The target was a HicA family toxin from a type II toxin-antitoxin system of Prevotella intermedia, or possibly one domain of it: MFAYMWHLCYLCIVDKTKEFFKFMKYNQLYKELRKAGCLLTQHGAEHDEWSNPSTGAKIRIPRHGSHEVKTGLLKKIYKVLLGQ

The starting binder was a nanobody, numbered here sequentially along its chain: EVQLLESGGGLVQPGGSLRLSCAASGRISSDFLLAWFRQAPGKERELVSEIDSDGDIDYADSVKGRFTISRDNSKNTLYLQMNSLKPEDTAVYYCNALDLSGDRLQDYWGQGTLVTVSS

Backbone model:
């Protein structure tokens, strides 16, 4: 019984990690970028500039707070700003 | 518009404590992300701690267990209790408020307060 419950908890943790990336909202992305050392550096009409001052990397990110970030864009942002 | 003013910085010996305050003027809504940043000489500004609208708190690894962020909504004030201070904590400390309401994404910064940890 306990081994079965442990396996269920492990699978739930893995599934939540995948869903976190699938369903990350822009407001959560902004929080994660700040934790990683990036800062909002310039406002635009519908996009804002985010910068990593440690590397000088910059990217423009849509200002859509409550919307979900598409996975492709999310991967690009992490690669550009954080080398991931 | 929000204006932020930090206070409580000073000179303290290693192992000592300080409490920073950040008084806010203007509208602070529940959708603001409130934070402390610091910048040591010759280094980049770094996040020290933040508290979101749900009360979720994050700390930089270098300050976990030593620093405590808190807020007092009745006084419109953000605090940072700094214990067990080390020379590496020497920096200008900045209060920050990030307005996430209505897709505004507007941040506000204080002028900073200097903390020096030295024997």

The site spanned a helical face bearing the target's N27, Y30, K31, R34 and K35, strand residues such as L39, L40 and H43, and loops including R63 to G65. The nanobody met it with all three CDRs and part of its framework. Every structure and binding effect here was computed, and none was measured.

## Round 1

We began with L to V at position 105, in CDR3, and the model judged the nanobody less likely to bind. The leucine had rested against the target's Y30, L40 and R63. With valine, no reliable placement emerged, perhaps because the shorter side chain could not span that patch.

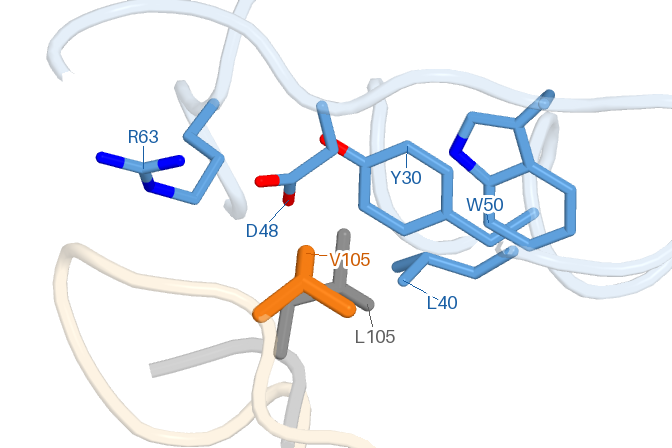
L to V at position 105 near target Y30, L40 and R63, with the old side chain gray, the new one orange and target residues blue. These views use one predicted model apiece and draw its polar contacts as dashes; the text follows the consensus of the predictions, so the two can differ.

## Round 2

Next came L to P at position 98 and L to Y at position 105. Binding became less likely, by the model. These CDR3 leucines had covered the target's R34 and the patch around its Y30, respectively. The variant's position was uncertain, and either substitution could have been responsible.

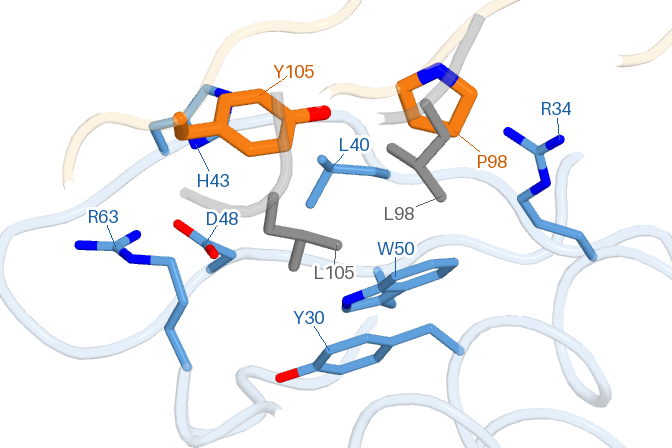
L to P at position 98 and L to Y at position 105, overlaid on the earlier pose near target Y30, R34 and L40.

## Round 3

L to Q at position 98, with L to N at position 100, lowered the predicted chance of binding. The leucines had lain against the target's R34 and N27, respectively. Polar amides plausibly made poorer packing partners, though the model offered no dependable complex to inspect.

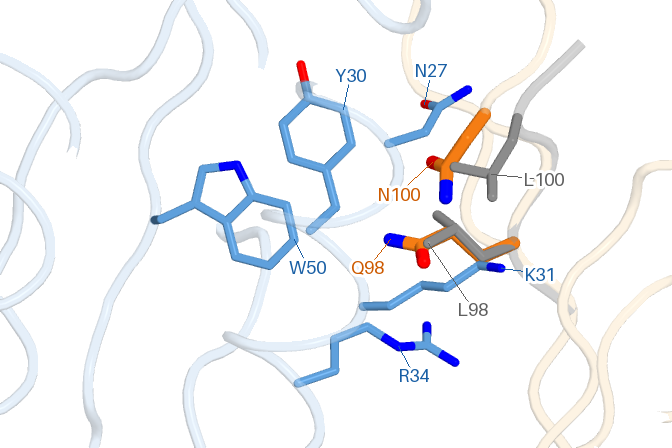
L to Q at position 98 and L to N at position 100, overlaid on the earlier pose near target N27 and R34.

## Round 4

Pairing L to N at position 100 with L to K at position 105 gave a design less likely to bind, by the model. Both replaced hydrophobic contacts, and the lysine would have brought positive charge near the target's R63. Repulsion was one possibility, but the pose remained unresolved.

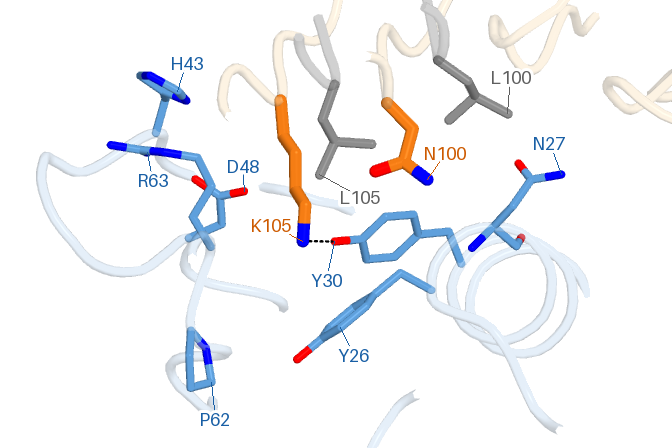
L to N at position 100 and L to K at position 105 near target N27, Y30 and R63.

## Round 5

With L to P at position 98 alone, the model found binding far less likely. Leucine had packed against the target's R34, whereas the proline variant had no settled position. Proline shortens the side chain's reach and constrains the backbone, and either effect could have disturbed the base of CDR3.

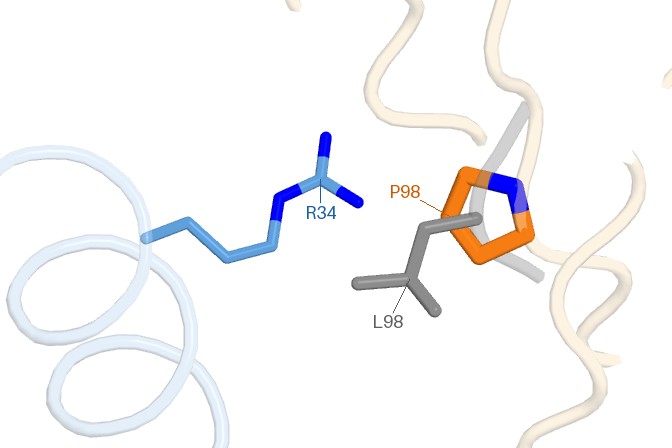
L to P at position 98, overlaid on the earlier pose beside target R34.

## Round 6

This round combined L to D at position 33, in CDR1, with L to W at position 105. The modelled likelihood of binding fell. The leucines had touched the target's R34 and its Y30 patch, respectively. With no trustworthy pose, the effects of new charge and new bulk could not be separated.

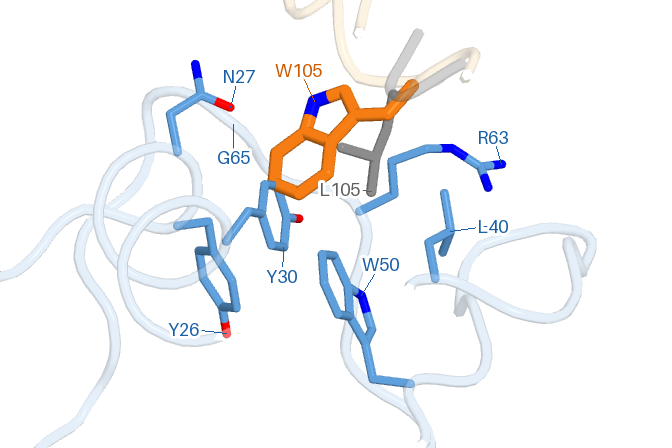
L to W at position 105, overlaid on the earlier pose near target Y30, L40 and R63.

## Round 7

D to Y at position 54, in CDR2, and R to P at position 104 left the nanobody less likely to bind, by the model. Its D54 had no stable contact, and its R104 only grazed the target's R63. Such sparse contacts did not explain why the model could no longer place the variant.

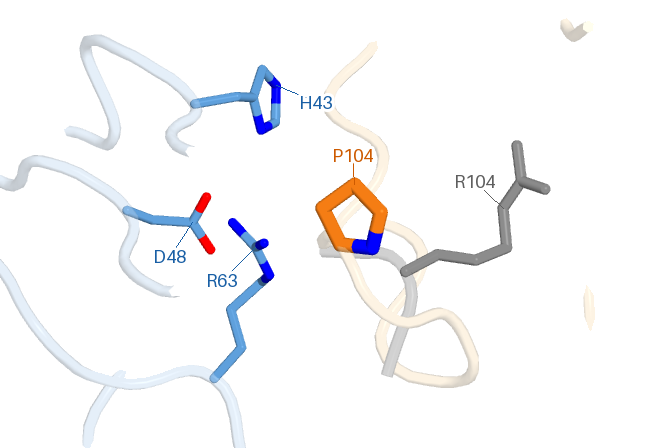
R to P at position 104 near target H43, D48 and R63.

## Round 8

We then saw D to E at position 58, in CDR2, with N to V at position 96, in CDR3. The predicted chance of binding dropped sharply. The aspartate had formed a salt bridge with the target's K35, and the asparagine a hydrogen bond to its R34. Glutamate kept the charge, while valine's side chain could not hydrogen bond, but no clear complex showed which mattered.

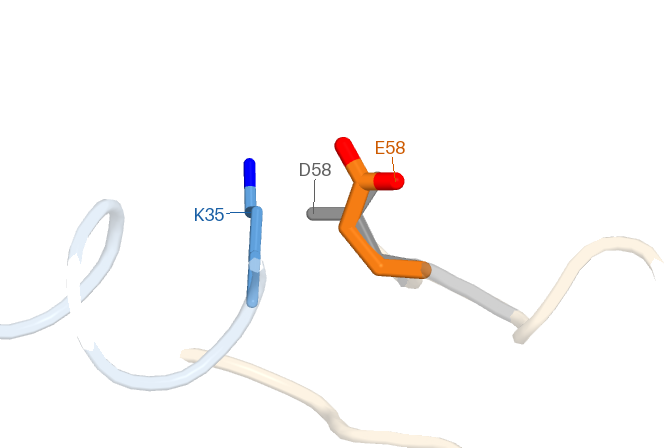
D to E at position 58, overlaid on the earlier pose beside target K35.

## Round 9

N to M at position 96, by itself, made binding far less likely in the model, which found no convincing placement. Methionine is longer and lacks the amide that had hydrogen bonded to the target's R34. That suggested a need for a compact polar partner here.

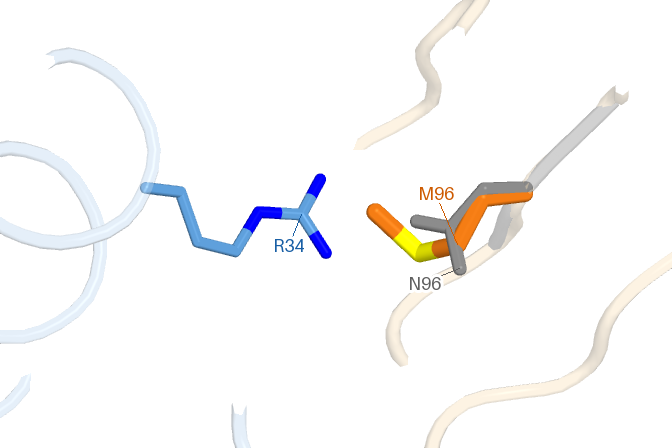
N to M at position 96, overlaid on the earlier pose beside target R34.

## Round 10

After L to V at position 98 and L to P at position 100, the design was much less likely to bind, by the model. The pose became uncertain. Shorter side chains may have failed to reach the target's R34 and N27, or proline may have reshaped the loop.

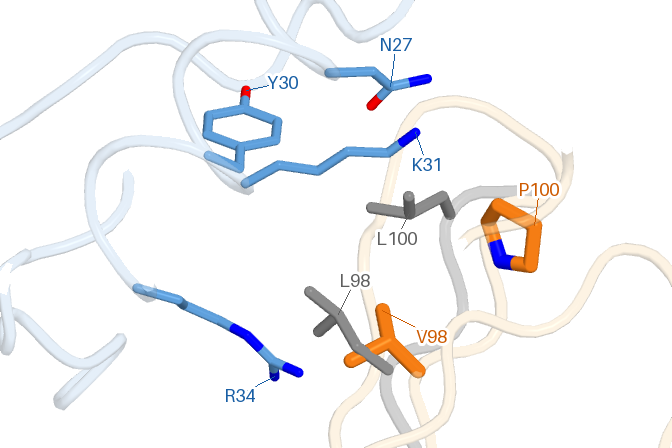
L to V at position 98 and L to P at position 100, overlaid on the earlier pose near target N27 and R34.

## Round 11

L to D at position 33 returned on its own and reduced the modelled likelihood of binding. An acid might seem a natural partner for the target's R34, yet no dependable pose resulted. Leucine's packing was probably worth more, especially as the nanobody's E50 already paired with that arginine. The starting sequence remained the working design.

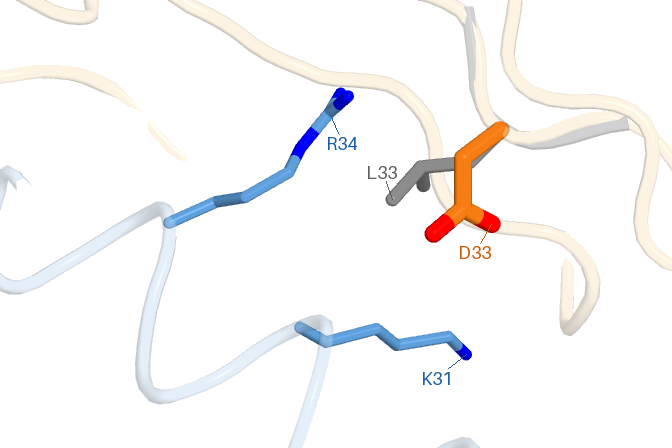
L to D at position 33, overlaid on the earlier pose near target K31 and R34.

## Round 12

D to Y at position 58, together with D to N at position 107, made the nanobody more likely to bind, by the model. Tyrosine gave up the salt bridge to the target's K35 but still packed against it, as an aromatic ring can along a lysine's carbon chain. The asparagine brushed the target's L40, as aspartate had, and now its R34 too.

Elsewhere, the nanobody's D54 gained a salt bridge to target K31, and its L105 a backbone hydrogen bond to target H43. Neither substitution could be credited alone, and both entered the working design.

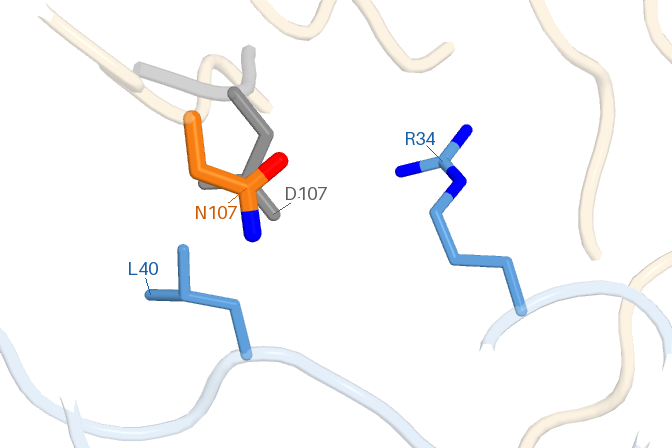
D to N at position 107 near target R34 and L40.

## Round 13

Y to W at position 58 and L to Q at position 98 followed, and the model rated binding far less likely than for the working design. The replaced residues had packed on the target's K35 and R34, respectively, and the variant could not be placed reliably. The result fitted a preference for leucine at 98, although tryptophan's bulk may also have contributed.

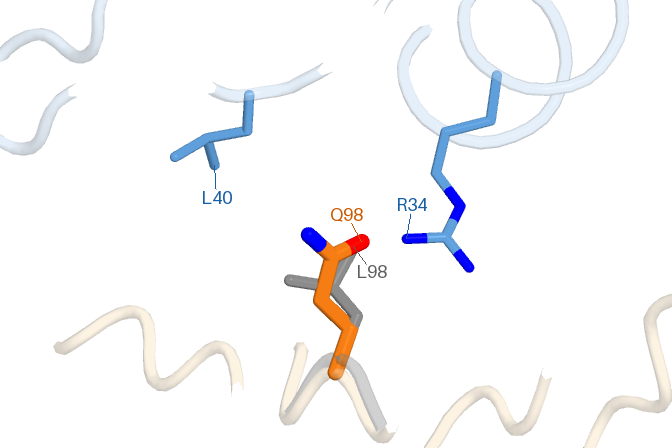
L to Q at position 98, overlaid on the earlier pose near target R34 and L40.

## Round 14

R to S at position 104 raised the predicted chance of binding. Both side chains only skimmed the target's H43 and R63. The nanobody's L100 gained a backbone hydrogen bond to target N27, while its D54 lost the salt bridge to target K31. Removing positive charge near the target's R63 may have helped, but the direct contacts gave no explanation. Serine stayed in the working design.

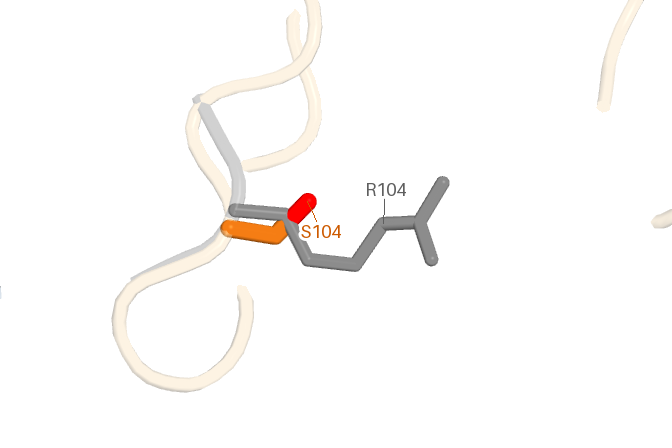
R to S at position 104, with no target residue close enough to be drawn.

## Round 15

With N to Y at position 96 and S to Y at position 104, the model considered binding much less likely. No firm pose survived. Position 104 had made only glancing contact, whereas 96 again lost the amide that bonded to the target's R34. That loss was the likelier cause, though crowding by either ring was possible.

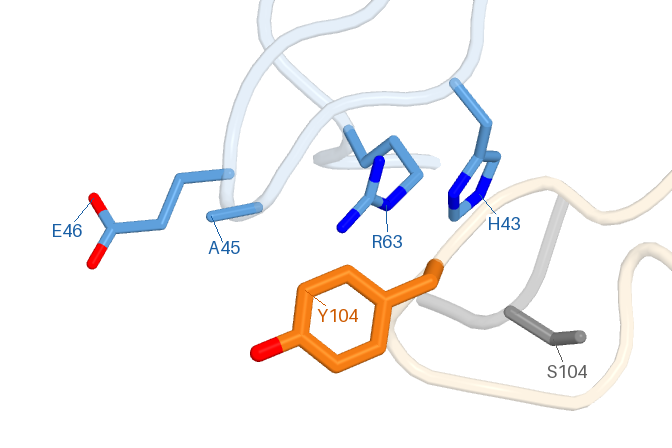
S to Y at position 104, overlaid on the earlier pose near target H43 and R63.

## Round 16

D to G at position 103 and N to T at position 107 yielded a design less likely to bind, by the model. The aspartate had made a backbone hydrogen bond with the target's R63, which glycine merely brushed. Threonine stayed peripheral, near the target's L40 and H43. Glycine may have loosened the loop, but its effect was not isolated.

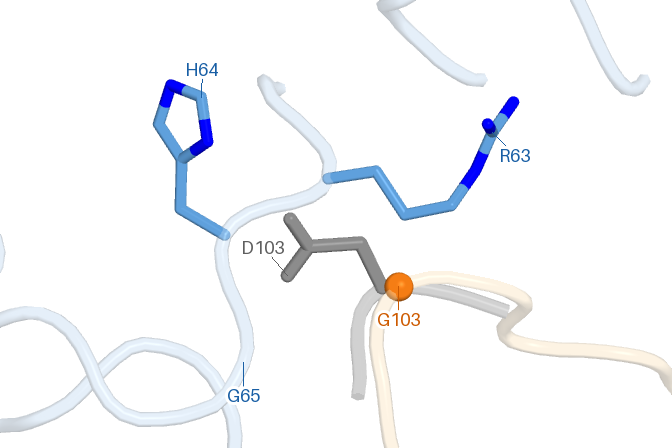
D to G at position 103 near target R63, H64 and G65.

## Round 17

S to N at position 53, in CDR2, came with Q to R at position 106, in CDR3. By the model, the nanobody was more likely to bind. Serine had lacked a lasting contact, while asparagine hydrogen bonded to the target's K31. Arginine, like glutamine before it, only grazed the target's H43.

The nanobody's D103 also came to pack against target H64, and its L100 lost the backbone bond to target N27. The bond to K31 offered a plausible explanation, though the substitutions were tested only together. Both were kept.

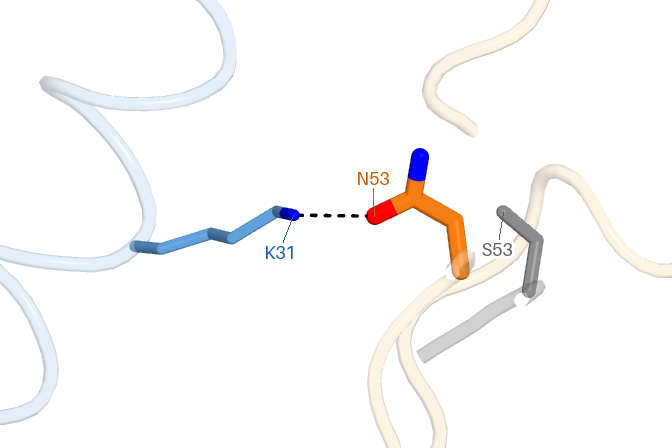
S to N at position 53 beside target K31.

## What the predictions favored

The best design carried N53, Y58, S104, R106 and N107, and was far more likely to bind than the start, by the model, although confidence in its interface was only moderate: EVQLLESGGGLVQPGGSLRLSCAASGRISSDFLLAWFRQAPGKERELVSEIDNDGDIYYADSVKGRFTISRDNSKNTLYLQMNSLKPEDTAVYYCNALDLSGDSLRNYWGQGTLVTVSS

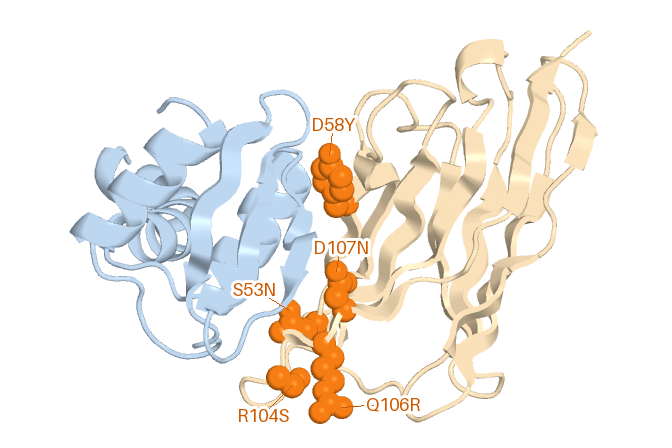
The final complex, with the target pale blue, the nanobody pale orange and side chains that differ from the start shown as orange spheres.

The predictions favored surrounding the target's R34 with both hydrophobic and polar partners. The nanobody's L33 and L98 packed against it, as did the untested framework residues F37 and L47, while E50 supplied a salt bridge and N96 a hydrogen bond. Its L105 covered the target's Y30, L40 and R63, its L100 met target N27, and its D103 lay along the target's R63 to G65 loop.

The target's lysines took different partners. In the final model, K31 engaged the nanobody's polar D52, N53 and D54, while K35 accepted packing from its Y58 without a salt bridge. At the nanobody's peripheral position 104, serine was preferred to arginine.

The clearest things to avoid, by the model, were proline at 98, methionine at 96, aspartate at 33 and valine at 105. Substitutions at 100 and 103 also fared poorly, though only in combinations. Overall, the predictions favored keeping the leucines and the small amide at the center, and refining charge and hydrogen bonding around them.